# Side-chain swaps in an antibody Fv designed against a bacterial cytidine deaminase

The target was a bacterial cytidine deaminase, an enzyme that converts cytidine to uridine. The site comprised its N-terminal helix and the neighbouring strands and loops.

Target sequence: MAQLDVNTLIGAAIAARNLAYAPYSRFQVGAAVLSSSGRIFSGGNIENASYPLAMCAERVAIYSAYAAGECELQALAVVTPTSDVASPCGACRQVILELAPHARIILLNLTGAIRYTSPNELLPYGFGPAQLNDQ

Starting Fv: VH: QVQLVQSGAEVKKPGSSVKVSCKASGGNFRLYTIHWVRQAPGQGLEWMGEISIVLDETDYNQRFKGRVTITADESTSTAYMELSSLRSEDTAVYYCARTLLENIGYYFDIWGQGTLVTVSS VL: DIVMTQTPLSLSVTPGQPASISCRSSQSLVNPHGRTFLHWYLQKPGQSPQLLIYEASKRFSGVPDRFSGSGSGTDFTLKISRVEAEDVGVYYCMQSLSDPFTFGQGTKLEIK

The predicted pose of the binder on its target:
């Protein structure tokens, strides 16, 4: 991946915070995924008054790519407004593991702190299609 | 209120090097890409290269054949451009300019004041 | 390298009259997502360049609405609906689609 592609992905994730619907927490997260075709899909978190119905920014971005038929994901950037770089929640780690298993994961905050990780590092020993089929 | 303030004018001999600084204030330096652009007397603008601060990654215009080195010091919010093996045709005003990372069109929204570098034999 | 060609290279305009500057690129400046990587800058006498128009048609914050940009693909235009004395300077187009970023030669605008 060229420097331009990573800069573009991170920039899309930062801009995607403006897409958030977060009236309850006021905590705006942005995410963007890069597919193998070079397309970028982005999204902000979407809260709900019934908290279990909320959707993390990571999942909005990943599902948007899948809805467009772009299922081979090479990178995911997530930007949080936290003082430390925040990691995805457990549900998002499970979704990342299954739907973006080979993606480079880039976690960033608004001061420019950055951490690189992988789906397997985020969720070691996770449940996936292999475990479901092991019967 | 974001500013880029550059170092002062320099006079250099052919074959020497110059290092121009570009200090950022009023924003989140790590979220910038800093570009260097030069303008010879009476001439147009020529892009020299860039540095992504958060990625610590550079890209250079090949016209300079490895004579340009761009670096940054995050602790002082300062980018640097060093041009080596100076020639008289390197006499120019050198500008730094910023792209915000979130502005993925890569346009330069803030420019430094420019630094005159004169190369004379 | 993408070659950027501006016309005219010089304009002399009566205050209050319109001005138009053309910029042509040697290849399309539109990426696969439909974003256009063409920007316009003004360099007033003795000053650094300043951004006027980004992404072909978007006015930068604080730029008067008498400035407008248009075009797509390879042909772009900057228009000033009514030239004022403060508009004197050199206008540059720039592409940021591919490295190296390249500028047009500049169009010098003077008041007649």
């Amino acid at each position: 991946m060229a420097q331009l592609d990573v800069n573009t992905l991170i920039g899309a994730a930062i801009a995607a915070r403006n897409l958030a619907y977060a009236p309850y927490s006021r905590f705006q997260v942005g995410a963007a995924v890069l597919s193998s075709s070079g397309r970028i899909f982005s999204g902000g978190n979407i809260e709900n008054a019934s908290y279990p119905l909320a959707m993390c920014a990571e999942r909005v971005a990943i599902y948007s790519a899948y809805a467009a038929g772009e299922c081979e994901l090479q990178a995911l950037a997530v930007v949080t407004p936290t003082s430390d770089v925040a990691s995805p929640c457990g549900a998002c780690r499970q979704v990342i593991l299954e739907l973006a298993p080979h993606a480079r994961i880039i976690l960033l905050n608004l001061t420019g702190a950055i951490r690189y990780t992988s789906p397997n590092e985020l969720l070691p020993y996770g449940f996936g299609p292999a475990q479901l089929n092991d019967q | 209120q974001v500013q880029l303030v550059q170092s002062g004018a320099e006079v250099k001999k052919p074959g020497s090097s110059v290092k121009v600084s570009c200090k950022a204030s009023g924003g989140n330096f790590r979220l910038y890409t800093i570009h260097w652009v030069r303008q010879a007397p009476g001439q147009g603008l020529e892009w020299m290269g860039e540095i992504s601060i958060v990625l610590d990654e550079t890209d250079y215009n090949q016209r300079f054949k490895g004579r340009v080195t761009i670096t940054a010091d995050e602790s002082t919010s300062t980018a640097y451009m060093e041009l080596s093996s100076l020639r008289s045709e390197d006499t120019a005003v050198y500008y730094c300019a910023r792209t915000l990372l979130e502005n993925i069109g890569y346009y330069f929204d803030i420019w430094g004041q420019g630094t005159l570098v004169t190369v004379s034999s | 390298d993408i070659v950027m060609t501006q016309t005219p290279l010089s304009l002399s305009v009566t205050p209050g009259q319109p001005a138009s500057i053309s910029c042509r690129s040697s290849q399309s400046l539109v990426n696969p997502h439909g974003r256009t990587f063409l920007h316009w800058y003004l360099q007033k006498p003795g000053q650094s360049p300043q951004l006027l128009i980004y992404e072909a048609s978007k006015r930068f914050s604080g730029v008067p609405d008498r400035f407008s940009g248009s075009g797509s693909g390879t042909d772009f235009t900057l228009k000033i609906s009514r030239v004022e004395a403060e508009d004197v300077g050199v206008y540059y187009c720039m592409q940021s689609l591919s490295d190296p970023f390249t500028f047009g030669q500049g169009t010098k605008l003077e008041i007649k």

All structures and binding effects described here were computed, and none was measured. Binder residues carry the prefix H: (heavy chain) or L: (light chain), target residues carry none, and numbering is sequential along each chain. Each trial was made on, and compared with, the best variant up to that point, called the working design.

## Heavy-chain hydrogen bonds to Asn7 and Gly112

Trial 1 swapped H:serine 52 to aspartate in CDR-H2, where the serine hydrogen-bonded to Asn7 on the target helix. The predicted effect on binding was strongly negative, and the starting design was retained. The variant could not be placed reliably on the target, so its contacts were unknown. A larger, charged carboxylate may have been a poor substitute for a small hydroxyl that could both donate and accept a hydrogen bond.

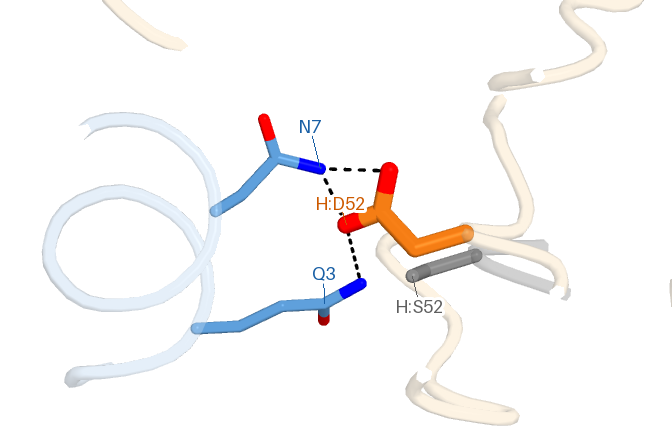
The swap of H:serine 52 to aspartate, with the old side chain in gray, the new one in orange, and target residues Gln3 and Asn7 in blue. Dashes in these pictures mark polar contacts in a single prediction; the text counts only contacts that most of the models share.

Trial 2 swapped H:arginine 30 to histidine in CDR-H1. The arginine lay against Gly112 and hydrogen-bonded to its backbone. The result was much poorer predicted binding, and the swap was dropped. No dependable binding geometry emerged, but histidine, being shorter and mostly neutral, plausibly could not reproduce the arginine's bond to the backbone.

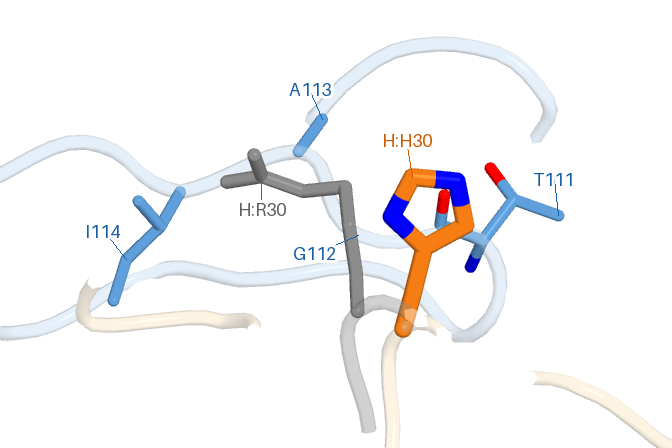
The swap of H:arginine 30 to histidine, beside target residues Thr111 to Ile114.

## CDR-L3 and CDR-H1 at the start of the helix

Trial 3 combined two swaps in CDR-L3, L:serine 98 to glutamate and L:aspartate 99 to tyrosine. Neither original residue had a consistent contact with the target. Compared with the working design, the pair produced tighter modelled binding, and both swaps were carried forward.

L:Tyr99 rested against Leu4, which L:Glu98 only grazed. Elsewhere, hydrogen bonds formed from H:Glu50 to Gln3 and from H:Tyr106 to Asn7. Those from the H:Thr58 backbone to Gln3 and from H:Tyr106 to the Leu4 backbone were lost, as was the packing of H:Leu31 against Leu110. Covering the hydrophobic Leu4 with an aromatic ring was a plausible source of the gain, although neither swap was tested alone.

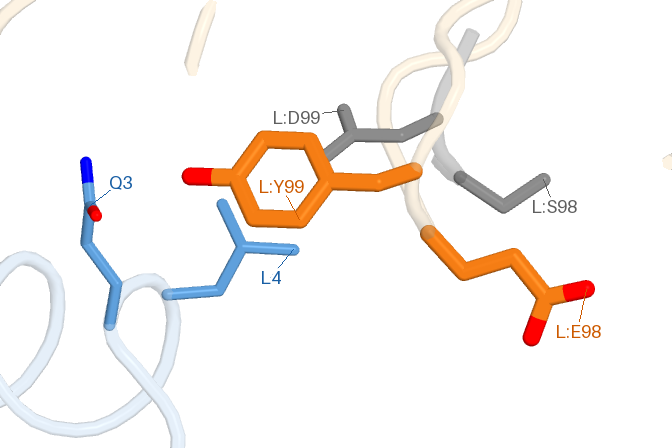
The swaps of L:serine 98 to glutamate and L:aspartate 99 to tyrosine, near target Gln3 and Leu4.

Trial 4 swapped H:threonine 33 to isoleucine in CDR-H1, where the threonine made only marginal contact with Asn7. Predicted binding went up sharply, and this variant became the working design. The isoleucine sat snugly against Asn7. It kept the branched shape of threonine while adding nonpolar bulk, which probably filled space left open beside the helix.

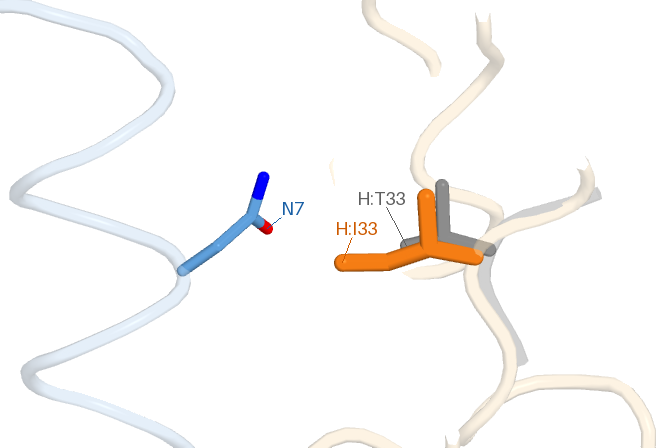
The swap of H:threonine 33 to isoleucine, beside target Asn7.

## CDR-L1 at the strand and CDR-H3 along the helix

Trial 5 swapped H:threonine 58 to asparagine in CDR-H2 and L:histidine 33 to leucine in CDR-L1. The threonine brushed Gln3, while the histidine lay against Ile40 and hydrogen-bonded to its backbone. Incorporating both swaps left predicted affinity about the same, and neither was kept.

L:Leu33 still contacted Ile40 but lacked the hydrogen bond, and H:Asn58 had no persistent partner. Gln3 lost its bonds to H:Glu50 and the H:Glu57 backbone, and H:Tyr106 lost its packing against Asn7. The contacts did not explain why these losses cost so little.

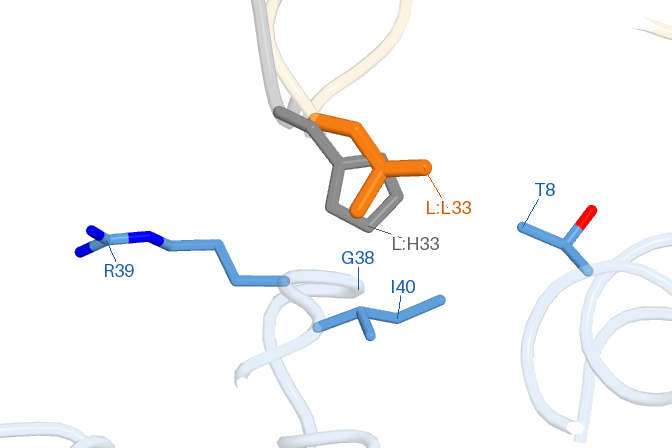
The swap of L:histidine 33 to leucine, with target Thr8, Gly38, Arg39 and Ile40.

Trial 6 swapped H:tyrosine 106 to histidine in CDR-H3. The tyrosine lay across Leu4 and Asn7 and hydrogen-bonded to the latter. The computed effect on binding was essentially neutral, and the tyrosine stayed. Histidine touched the same residues and bonded to Thr8 instead, suggesting that either polar aromatic ring could serve here.

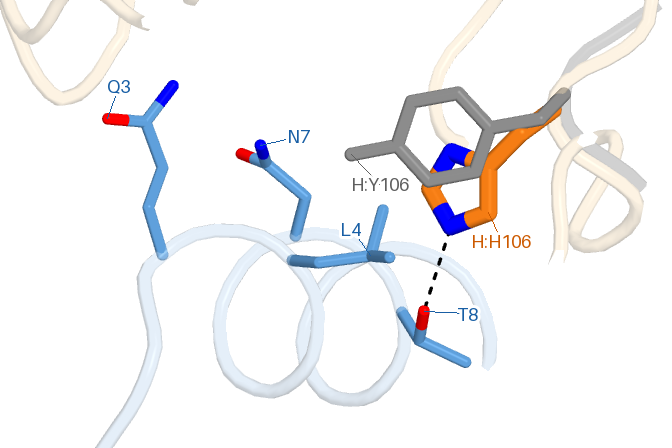
The swap of H:tyrosine 106 to histidine, with target Gln3, Leu4, Asn7 and Thr8.

Trial 7 swapped H:glutamate 102 to tyrosine in CDR-H3, where the glutamate leaned on Ile14 farther along the helix. The outcome was far poorer predicted binding, and the working design was unchanged. The modelled complex was too uncertain for contacts to be assigned. A bulky, rigid ring may have been harder to accommodate than the flexible glutamate.

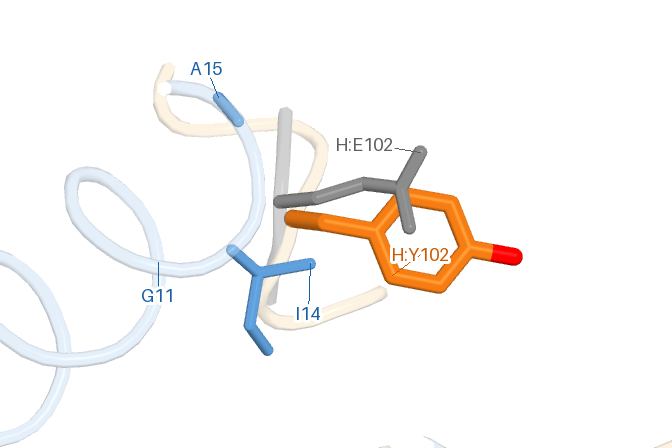
The swap of H:glutamate 102 to tyrosine, near target Gly11, Ile14 and Ala15.

Trial 8 swapped L:histidine 33 to asparagine, again replacing the ring that touched Ile40 and bonded to its backbone. Relative to the working design, this gave tighter predicted binding, and the swap was carried forward. Asparagine kept the backbone bond and settled against Arg39, as did the neighbouring L:Pro32. Leucine had brought no gain here, albeit alongside another swap, so the benefit probably came from a compact polar group that preserved the bond while letting the loop fit against the strand.

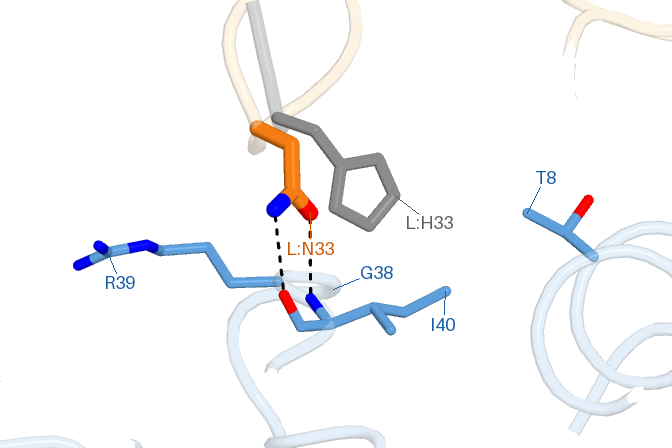
The swap of L:histidine 33 to asparagine, with target Thr8, Gly38, Arg39 and Ile40.

Trial 9 swapped H:leucine 101 to valine in CDR-H3, where the leucine pressed against Asn7. Modelled binding went down, and the leucine was retained. Valine contacted Ile10 instead, while H:Glu57 gained packing against Gln3 and the H:Thr58 backbone bonded to that residue. These additions apparently did not make up for a side chain too short to cover Asn7.

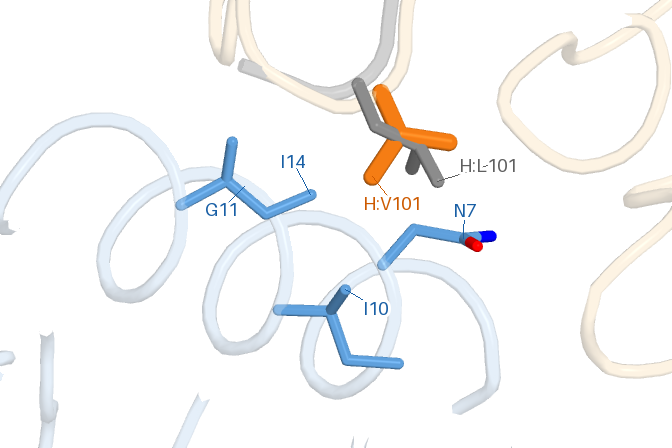
The swap of H:leucine 101 to valine, with target Asn7, Ile10, Gly11 and Ile14.

## Contacts around Gln3 and Leu4

Trial 10 swapped H:glutamate 50 to asparagine and H:glutamate 57 to histidine in CDR-H2. Both glutamates hydrogen-bonded to Gln3, H:Glu57 through its own backbone. Incorporating the pair reduced predicted affinity, and both were discarded.

H:Asn50 made no lasting contact, and H:His57 lay against Gln3 without a hydrogen bond. Packing was also lost between H:Tyr106 and Asn7 and between L:Phe101 and Leu4. The missing bonds to Gln3 may have contributed, but their loss had been tolerated in trial 5, and the cost could not be assigned to either swap.

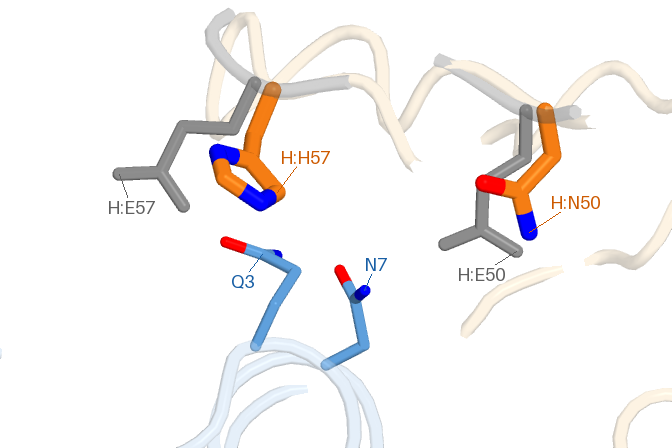
The swaps of H:glutamate 50 to asparagine and H:glutamate 57 to histidine, near target Gln3 and Asn7.

Trial 11 swapped L:phenylalanine 101 to methionine in CDR-L3, where the ring rested on Leu4. The predicted effect on binding was about neutral, and the phenylalanine was kept. Methionine only skimmed Leu4, which perhaps mattered little because L:Tyr99 and H:Tyr106 still covered that residue.

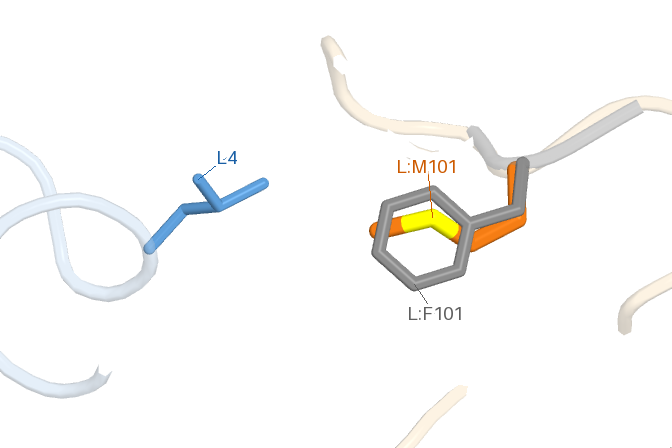
The swap of L:phenylalanine 101 to methionine, beside target Leu4.

Trial 12 swapped H:glutamate 57 to threonine, at the position whose backbone bonded to Gln3. On balance, computed binding was unaffected, and the glutamate remained. Threonine preserved the backbone bond and also bonded to Gln3 through its side chain. Such a bond may bring little net gain when it merely replaces one to water.

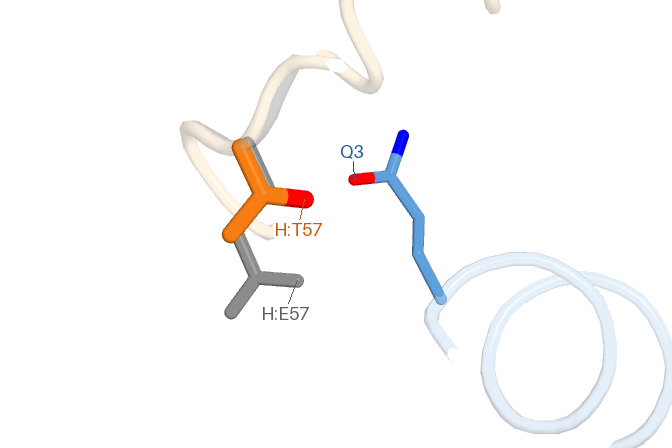
The swap of H:glutamate 57 to threonine, beside target Gln3.

## Heavy-chain contacts with the Leu110 loop and the helix

Trial 13 swapped H:leucine 31 to glutamine in CDR-H1. The leucine made light contact with Ile14, Leu110 and Gly112. Compared with the working design, the swap produced looser predicted binding and was not adopted. Glutamine did form a hydrogen bond to the Leu110 backbone, but this probably failed to repay the cost of moving an amide out of water into largely nonpolar surroundings.

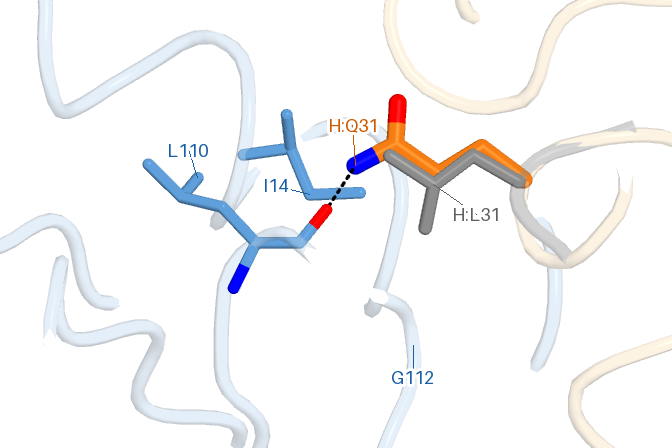
The swap of H:leucine 31 to glutamine, with target Ile14, Leu110 and Gly112.

Trial 14 repeated the swap of H:glutamate 102 to tyrosine, now with L:Asn33 present. The glutamate still leaned on Ile14. Predicted binding went down, though less steeply than in trial 7, and the glutamate was retained.

Tyrosine kept the contact with Ile14, and the H:Thr58 backbone gained a bond to Gln3. However, H:Ile104 lost its packing against Gly11, as did H:Tyr106 against Asn7. The ring therefore seemed to disturb the seating of the rest of CDR-H3, which would also fit the earlier result.

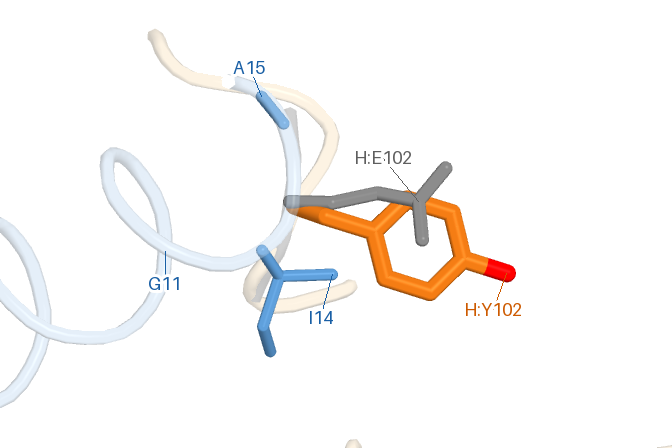
The swap of H:glutamate 102 to tyrosine, with target Gly11, Ile14 and Ala15.

Trial 15 swapped H:threonine 58 to alanine and H:tyrosine 106 to histidine. The threonine grazed Gln3, while the tyrosine covered Leu4 and Asn7 and bonded to Asn7. Incorporating both did not appreciably alter predicted affinity, and the working design stood.

Alanine likewise grazed Gln3, and histidine again kept the packing while bonding to Thr8. H:Glu50 gained a bond to Asn7, and L:Asn33 lost its packing against Arg39. Together with trials 5 and 6, this suggested that the H:Thr58 side chain contributed little.

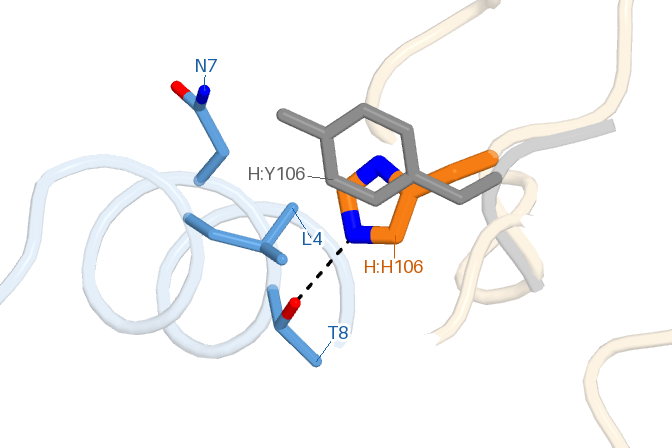
The swap of H:tyrosine 106 to histidine, with target Leu4, Asn7 and Thr8.

## The interface as a whole

The highest-ranked variant was that of trial 8, which was predicted to bind far better than the starting design. It differed from the start by carrying H:Ile33, L:Asn33, L:Glu98 and L:Tyr99, and its interface was modelled with confidence.

Final Fv: VH: QVQLVQSGAEVKKPGSSVKVSCKASGGNFRLYIIHWVRQAPGQGLEWMGEISIVLDETDYNQRFKGRVTITADESTSTAYMELSSLRSEDTAVYYCARTLLENIGYYFDIWGQGTLVTVSS VL: DIVMTQTPLSLSVTPGQPASISCRSSQSLVNPNGRTFLHWYLQKPGQSPQLLIYEASKRFSGVPDRFSGSGSGTDFTLKISRVEAEDVGVYYCMQSLEYPFTFGQGTKLEIK

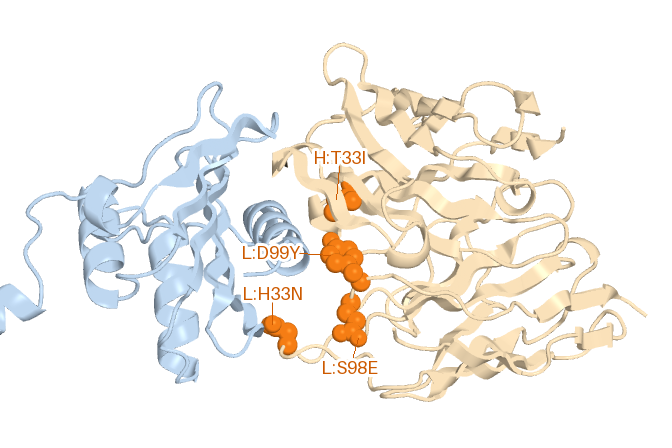
The whole final complex, with the target in pale blue, the binder in pale orange and the side chains that differ from the start as orange spheres.

The predictions favored a binder that closely enclosed the N-terminal helix. Around Asn7, this meant a small hydroxyl at H:52, sufficiently large aliphatic side chains at H:33 and H:101 (isoleucine and leucine), and tyrosine or histidine at H:106. Leu4 was covered by that same ring, by L:Phe101 and by L:Tyr99, whose benefit was seen only together with L:Glu98. Gln3 took hydrogen bonds from H:Glu50 and the H:57 backbone, while H:Ile104 and H:Glu102 followed the helix to Gly11 and Ile14.

On either side of the helix, the predictions favored side chains that bonded to the target backbone, namely a long arginine at H:30 for Gly112 and a compact asparagine at L:33 for Ile40. They were largely indifferent to threonine at H:57, methionine at L:101 and the paired swaps involving H:58. They disfavored aspartate at H:52, shorter side chains at H:30 and H:101, a polar amide at H:31, a bulky ring at H:102, and asparagine at H:50 combined with histidine at H:57. An added hydrogen bond was not by itself enough to improve predicted binding, whereas every gain came with new packing against the target.